# Reading a nanobody's interface with a DUF2147 protein

Our starting design is a 126-residue nanobody set against a DUF2147 domain-containing protein from Aquabacterium sp.

Target: MARILSTFLRRGALALSCLAGAAHAGDLPALAGRWLTANGNLEVDFQPCGDAWCGKVIRELGNQSMSRPGEAMDAADRAPIVGRTLVSDLRPGNCNTADDITYSLPSDCGTWYGTIYNRENGRSYDTTLQVDGEGRLVVRPYVGLPFIGRTLLWTRADDGLAPTAAGKPDTAHTAQAAK

Starting design: QVQLVESGGGLVQAGGSLRLSCAASGNLGDEHYMGWYRQTPGSQRELVATILSRGGSFAGNTNYVDSVKGRFTISGDNAKNTVYLQMSSLKPEDTAVYYCNLIDFGGLILGFDEYWGQGTQVTVSS

Every structure and binding effect described here is a computational prediction, not a measurement. Numbering runs sequentially along each chain, without an antibody scheme.

The binder's CDR3 reaches across target strands and loops: its Leu110 rests against Ile116, Asn118, Tyr125 and Pro141, its Ile109 against Met66 and Leu152, and its Phe105 against Gly149 and Arg150. From CDR1, Glu31 forms a salt bridge with the target's Arg150, while Tyr33 lies beside the target loop running from Phe147 to Gly149. The binder's Leu47, Thr50 and Asn63 also meet that loop.

Each mutant is made from, and compared with, the best design so far, which we call the working design.

## CDR3 and neighboring CDR1

What do F105L and L108E together do to target engagement?

Prediction: Probably weaker engagement. The binder's Phe105 lies against the target's Gly149 and Arg150, with a backbone hydrogen bond to the latter, while binder Leu108 only grazes the surface. The mutant cannot be placed reliably, so we have no new contacts to read. Either the lost ring or the added charge could be responsible.

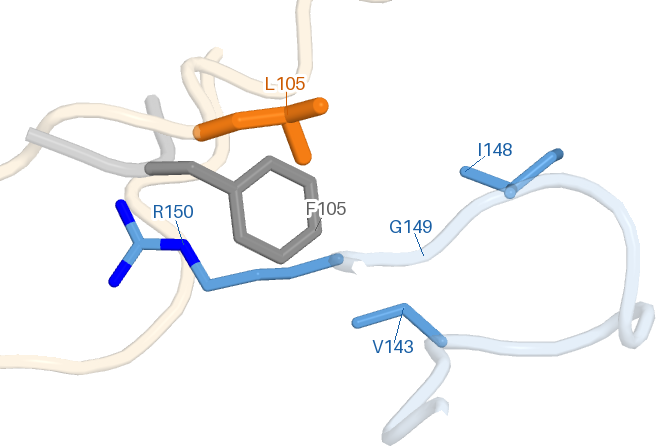
F105L near target Val143, Ile148, Gly149 and Arg150, with the old side chain gray, the new one orange and target residues blue. Dashes in these pictures mark polar contacts in a single prediction; the description keeps to bonds found in a majority of the models.

Is binding worse or better with L110W?

Prediction: Worse. The binder's Leu110 nestles among the target's Ile116, Asn118, Tyr125 and Pro141, and its backbone hydrogen-bonds to Asn118. With tryptophan, no dependable arrangement emerges. A rigid double ring may simply be too bulky for this site.

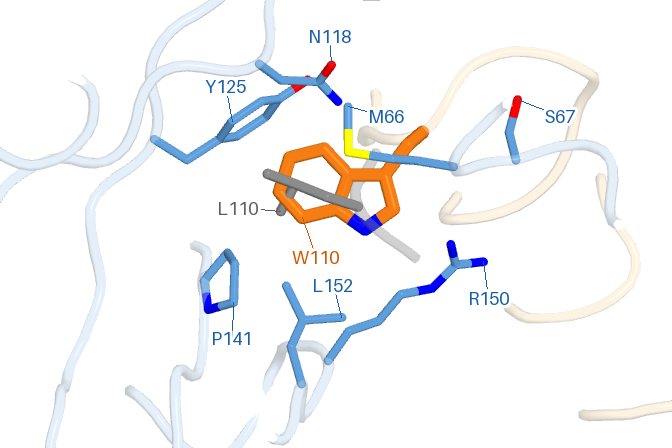
L110W beside target Asn118, Tyr125, Pro141 and Leu152.

Does a mutant with F105R, G106T and E114D hold the target as well as before?

Prediction: No, it holds on far less well. The binder's Gly106 and Glu114 have only glancing contacts, whereas its Phe105 lies against the target's Arg150. Arginine there would bring like charges together, a plausible liability, but the mutant's position is uncertain and the three effects cannot be separated.

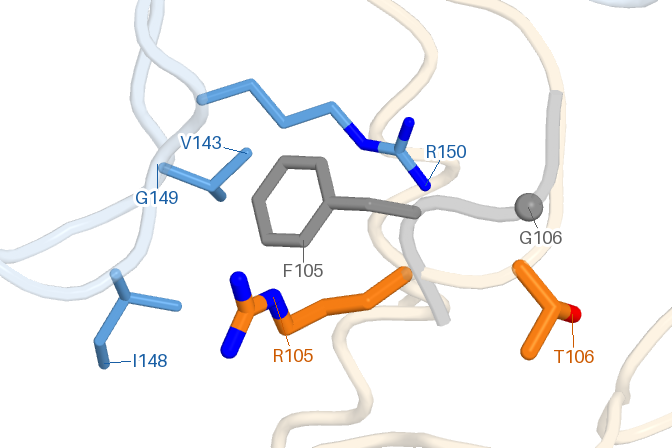
F105R and G106T near target Val143, Ile148, Gly149 and Arg150.

Does Y33D compromise binding?

Prediction: Yes, severely. The binder's Tyr33 covers the target's Ile148 and Gly149, and hydrogen-bonds to Arg140 and the backbone of Phe147 and Gly149. Aspartate might seem a good partner for Arg140, yet the mutant finds no convincing fit. A short, charged side chain probably cannot replace a ring against this largely nonpolar loop.

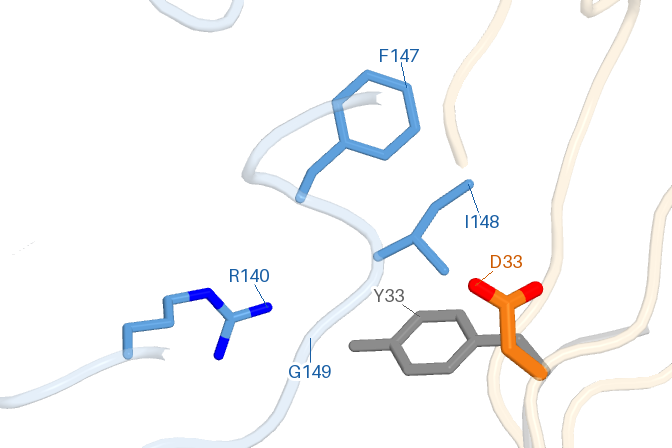
Y33D laid onto the earlier design's pose, beside target Arg140, Phe147, Ile148 and Gly149.

## CDR3 along Met66, Asn118 and Arg150

What is your verdict on L108M: a help, a hindrance, or neither?

Prediction: A help. The binder's Leu108 merely brushes the target's Met66, Ser67 and Arg150. Methionine settles against Ser67, and its backbone hydrogen-bonds to Arg150. Its flexible, unbranched side chain may let the loop sit closer. This mutant becomes the working design.

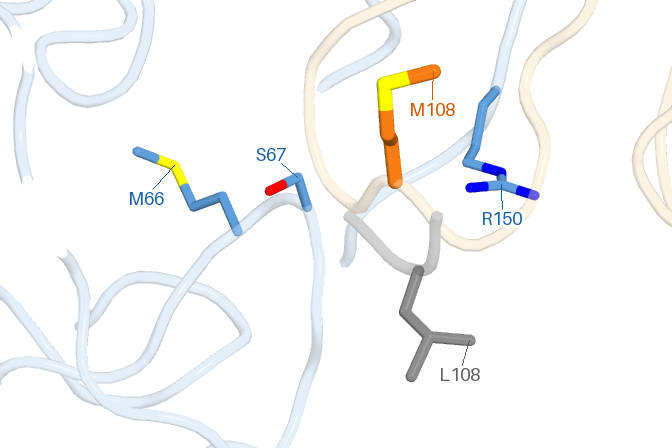
L108M beside target Met66, Ser67 and Arg150, with the old binder laid onto the new pose.

Is L110I bad news for binding?

Prediction: No, it is about neutral. Isoleucine keeps leucine's contacts, including the backbone hydrogen bond to the target's Asn118, and also reaches target Leu152. The site seems to accept either shape of this nonpolar side chain, and an extra contact need not bring a gain. The working design keeps Leu110.

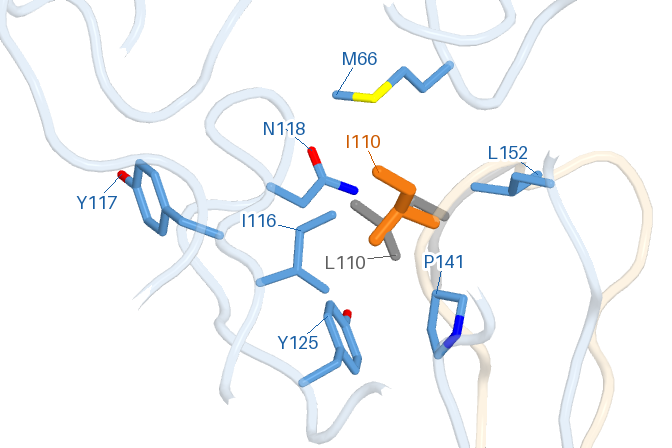
L110I among target Ile116, Asn118, Tyr125, Pro141 and Leu152.

What consequence do you expect from L28I, G106P and M108L?

Prediction: Probably much weaker engagement, with no trustworthy placement. The binder's Leu28 makes no lasting contact, but in the working design its Gly106 and Met108 both form backbone hydrogen bonds to the target's Arg150. M108L undoes the earlier gain, and proline may stiffen the loop into an unsuitable shape, though its share is unknown.

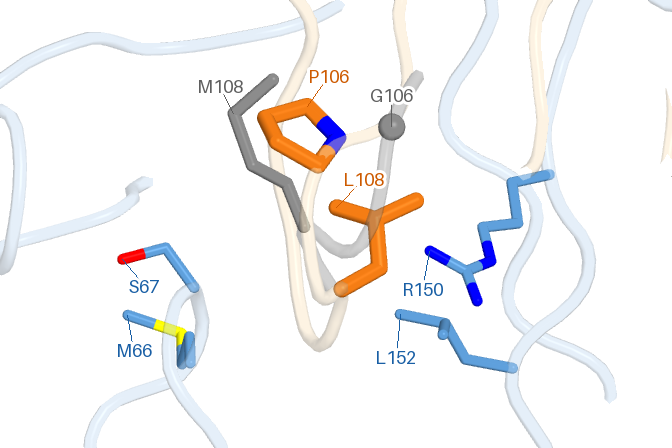
M108L and G106P near target Met66, Ser67, Arg150 and Leu152.

Do L110Q and E114Q make binding worse or better?

Prediction: Worse. The binder's Gln110 keeps the backbone bond to target Asn118 and still touches Ile116, but trades Tyr125 and Pro141 for Met66 and Leu152. Binder position 114 skims target Val143 either way. Elsewhere, the binder's Gly106 loses its bond to Arg150, its Met108 leaves Ser67, and its Phe105 replaces its Ile103 against Ile148. A polar amide in a greasy site is the likelier cause, though it is not tested alone.

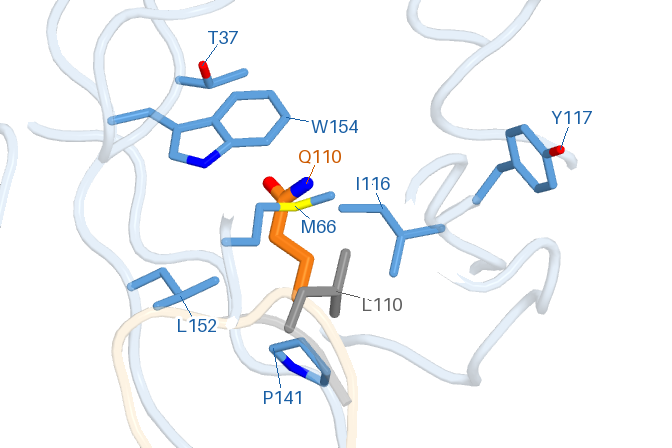
L110Q near target Met66, Ile116, Pro141 and Leu152.

With F105Y, I109F and L110I, does the binder keep its grip?

Prediction: No, its grip is far weaker. The binder's Tyr105 gains hydrogen bonds with target Ile148 and Arg150, and its Ile110 gains Leu152. However, binder Phe109 loses the Leu152 contact that isoleucine makes, and binder Ile103 leaves Ile148. Since L110I alone is neutral, suspicion falls on the two aromatic substitutions. Added hydrogen bonds do not guarantee a better design.

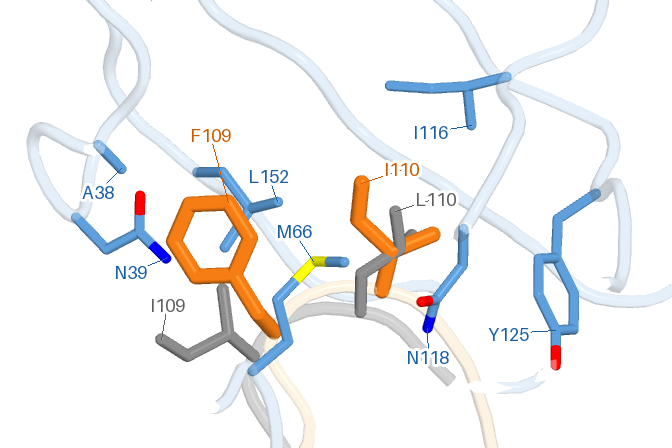
L110I and I109F near target Asn39, Met66, Ile116, Asn118, Tyr125 and Leu152.

## The Val143 patch and the Phe147 loop

Do G106L and F112Y set binding back?

Prediction: Yes, they compromise it. The binder's Tyr112 lies against the target's Tyr125 and Val143, just as phenylalanine does. Binder Leu106 loses glycine's backbone bond to target Arg150 and only grazes Ser67, while binder Ile103 parts from Ile148. The contacts point toward position 106, where a side chain may disturb the loop's course.

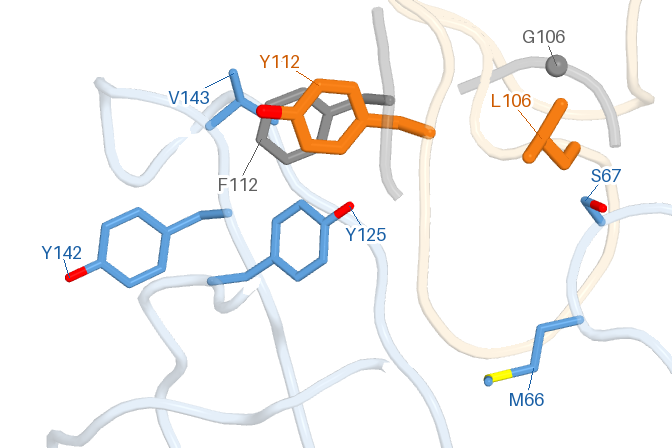
F112Y and G106L near target Met66, Ser67, Tyr125 and Val143.

Are Y33F and F112Y a help, a hindrance, or neither?

Prediction: A help. The binder's Phe33 gives up tyrosine's hydrogen bonds and rests against the target's Phe147 and Ile148. Binder Tyr112 keeps the same partners, and binder Leu47 loses touch with Phe147. The contacts do not readily explain the gain, and neither substitution is isolated, but the ring at 33 appears to matter more than its hydroxyl. Both enter the working design.

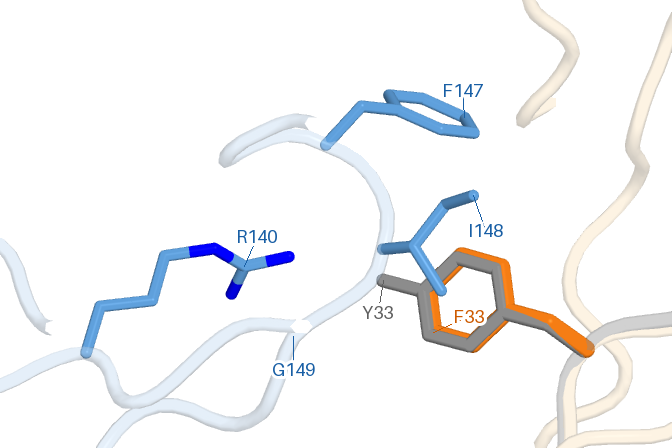
Y33F beside target Arg140, Phe147, Ile148 and Gly149, with the old binder laid onto the new pose.

Do T50W and I109Y spell trouble?

Prediction: Yes, binding suffers greatly. The binder's Thr50 touches the target's Phe147 and Ile148, whereas tryptophan keeps only Phe147. Binder Tyr109 retains target Met66 and Leu152 but exchanges Asn39 for Ala38. The binder's Leu110 gains Leu152, and its Ile103 loses Ile148. Either large ring may disturb a fit that suits smaller side chains.

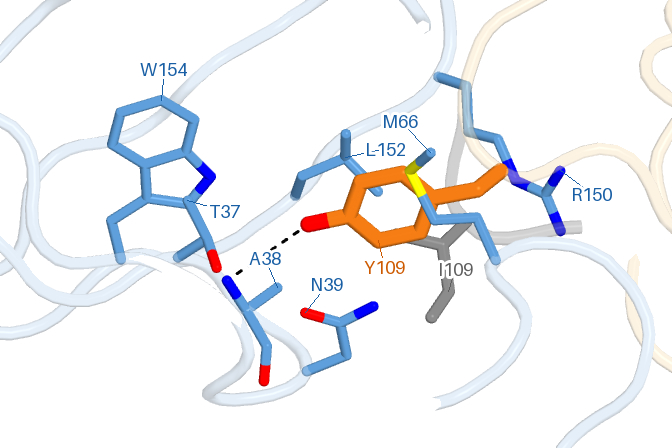
I109Y near target Ala38, Asn39, Met66 and Leu152.

How does engagement respond to F33L, T50V and G106R?

Prediction: Probably much weaker engagement. The binder's Phe33 and Thr50 both lie against the target's Phe147 and Ile148, and its Gly106 bonds to Arg150. The mutant has no reliable docked position. It loses a ring and a hydroxyl and brings positive charge near Arg150, and any of these might contribute.

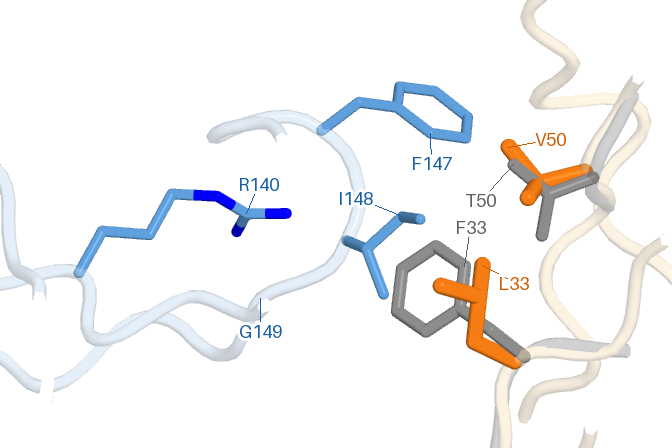
F33L and T50V laid onto the earlier design's pose, beside target Arg140, Phe147, Ile148 and Gly149.

And is binding worse or better with F33L and G106D?

Prediction: Much worse, again without a dependable placement. The binder's Thr50 is intact, and the charge offered to the target's Arg150 is now complementary, yet nothing is rescued. Both this mutant and the previous one lose the binder's Phe33 and Gly106, so we cannot tell which loss matters more.

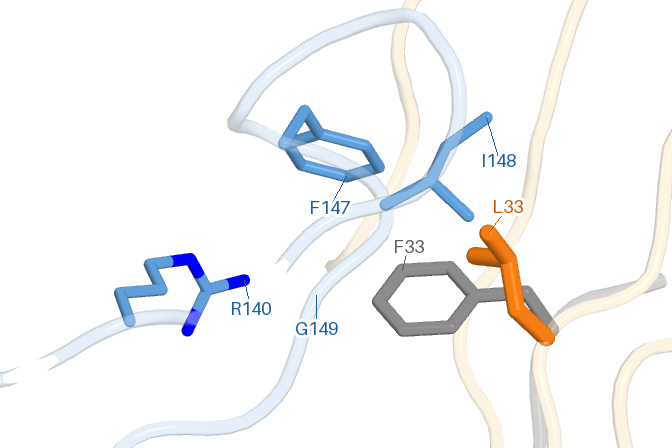
F33L laid onto the earlier design's pose, near target Arg140, Phe147, Ile148 and Gly149.

## CDR3 against the target's strands and loops

Does a mutant with G107A and L110F hold on as well as the working design?

Prediction: No, it holds on less well. The binder's Ala107, like glycine, hardly meets the target. Binder Phe110 keeps all of leucine's partners and adds target Met66, Tyr117 and Leu152. Those contacts do not explain the decline. Crowding would fit the tryptophan result, but the alanine may also restrict the loop.

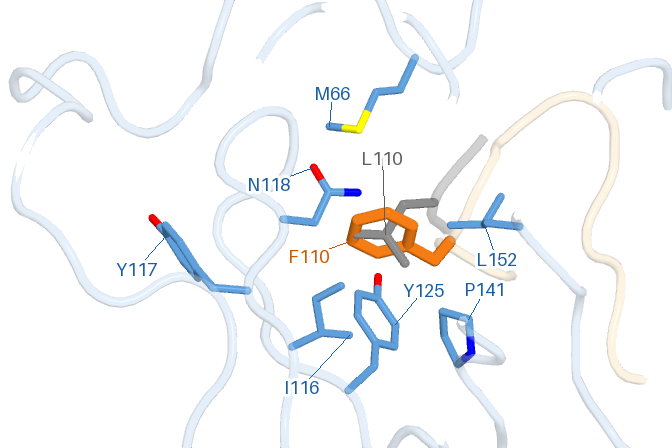
L110F among target Met66, Ile116, Tyr117, Asn118, Tyr125, Pro141 and Leu152.

Do S57T, L110I and D113E compromise binding?

Prediction: No, they improve it. Binder positions 57 and 113 make no persistent target contact before or after. The binder's Ile110 gives up target Pro141 and gains Met66 and Leu152, while its Met108 also reaches Met66 and its Gly106 loses the bond to Arg150. Packing around Met66 may help, but L110I alone was neutral in an earlier background, so credit stays with the combination. All three join the working design.

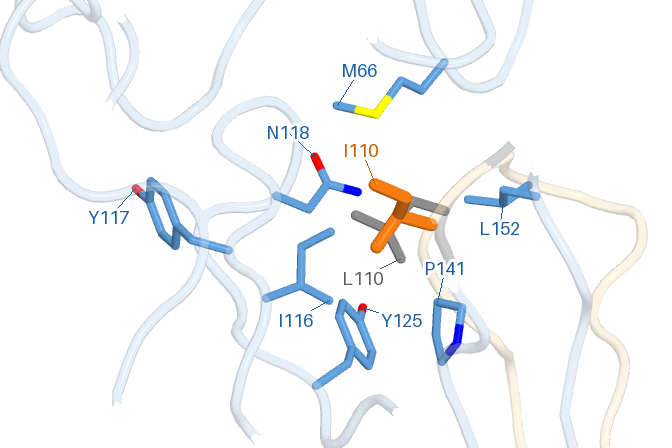
L110I beside target Met66, Ile116, Asn118, Tyr125, Pro141 and Leu152.

How would you judge F105L, G106S and E113Q: help, hindrance, or neither?

Prediction: A major hindrance. The binder's Phe105 now spans the target's Ile148, Gly149 and Arg150, while its Gly106 just brushes Arg150 and its Glu113 makes no lasting contact. The mutant cannot be positioned with confidence. Losing the ring is a reasonable suspect, as is losing glycine's flexibility.

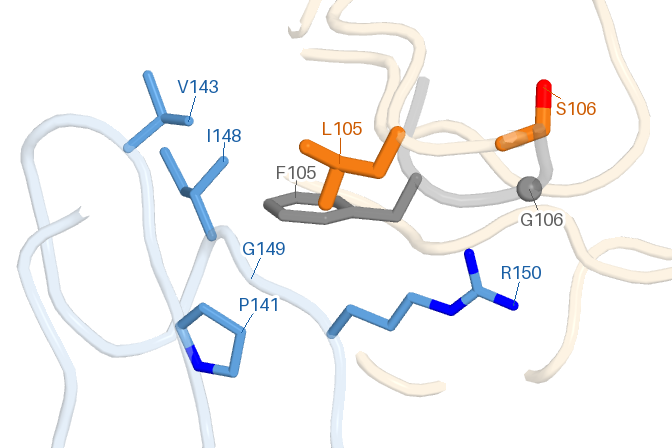
F105L and G106S near target Pro141, Val143, Ile148, Gly149 and Arg150.

## The whole interface

The best design carries Y33F, S57T, L108M, L110I, F112Y and D113E. It is predicted to bind far better than the starting design, with a confidently modelled interface.

Final design: QVQLVESGGGLVQAGGSLRLSCAASGNLGDEHFMGWYRQTPGSQRELVATILSRGGTFAGNTNYVDSVKGRFTISGDNAKNTVYLQMSSLKPEDTAVYYCNLIDFGGMIIGYEEYWGQGTQVTVSS

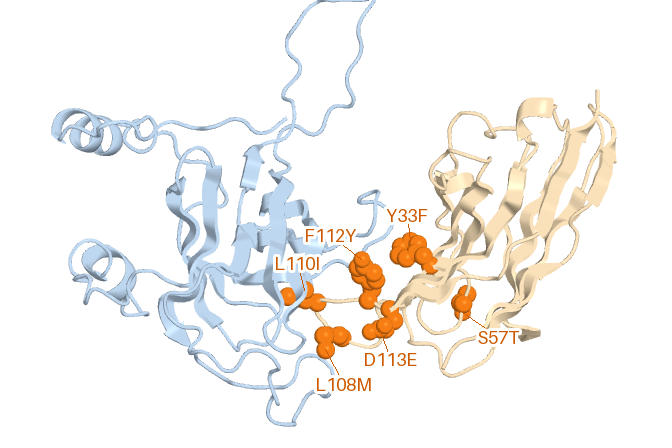
The final complex, with the target pale blue, the binder pale orange and side chains that differ from the start as orange spheres.

So what does this target want? Along its Phe147 to Arg150 loop, the predictions favor phenylalanine at binder positions 33 and 105, with compact Thr50 alongside. The binder's Glu31 salt bridge to Arg150 persists, as do its Asn63 contact with Phe147 and its Ile103 contact with Val143, though none is tested by substitution.

Across the target's Met66, Ile116, Tyr125 and Leu152, the predictions favor medium-sized nonpolar side chains: methionine at binder position 108, isoleucine at 109, and isoleucine or leucine at 110. Their backbones hydrogen-bond to the target's Arg150, Met66 and Asn118, respectively. An aromatic residue at binder position 112 covers target Tyr125 and Val143.

The predictions argue most directly against aspartate at binder position 33 and tryptophan at 110. With less certainty, because the substitutions come in combinations, they discourage replacing the binder's Phe105 or Gly106, putting leucine at 33, large rings at 50 or 109, and phenylalanine or glutamine at 110. Overall, they favor well-fitted nonpolar side chains and a flexible CDR3 backbone over extra bulk or extra hydrogen bonds.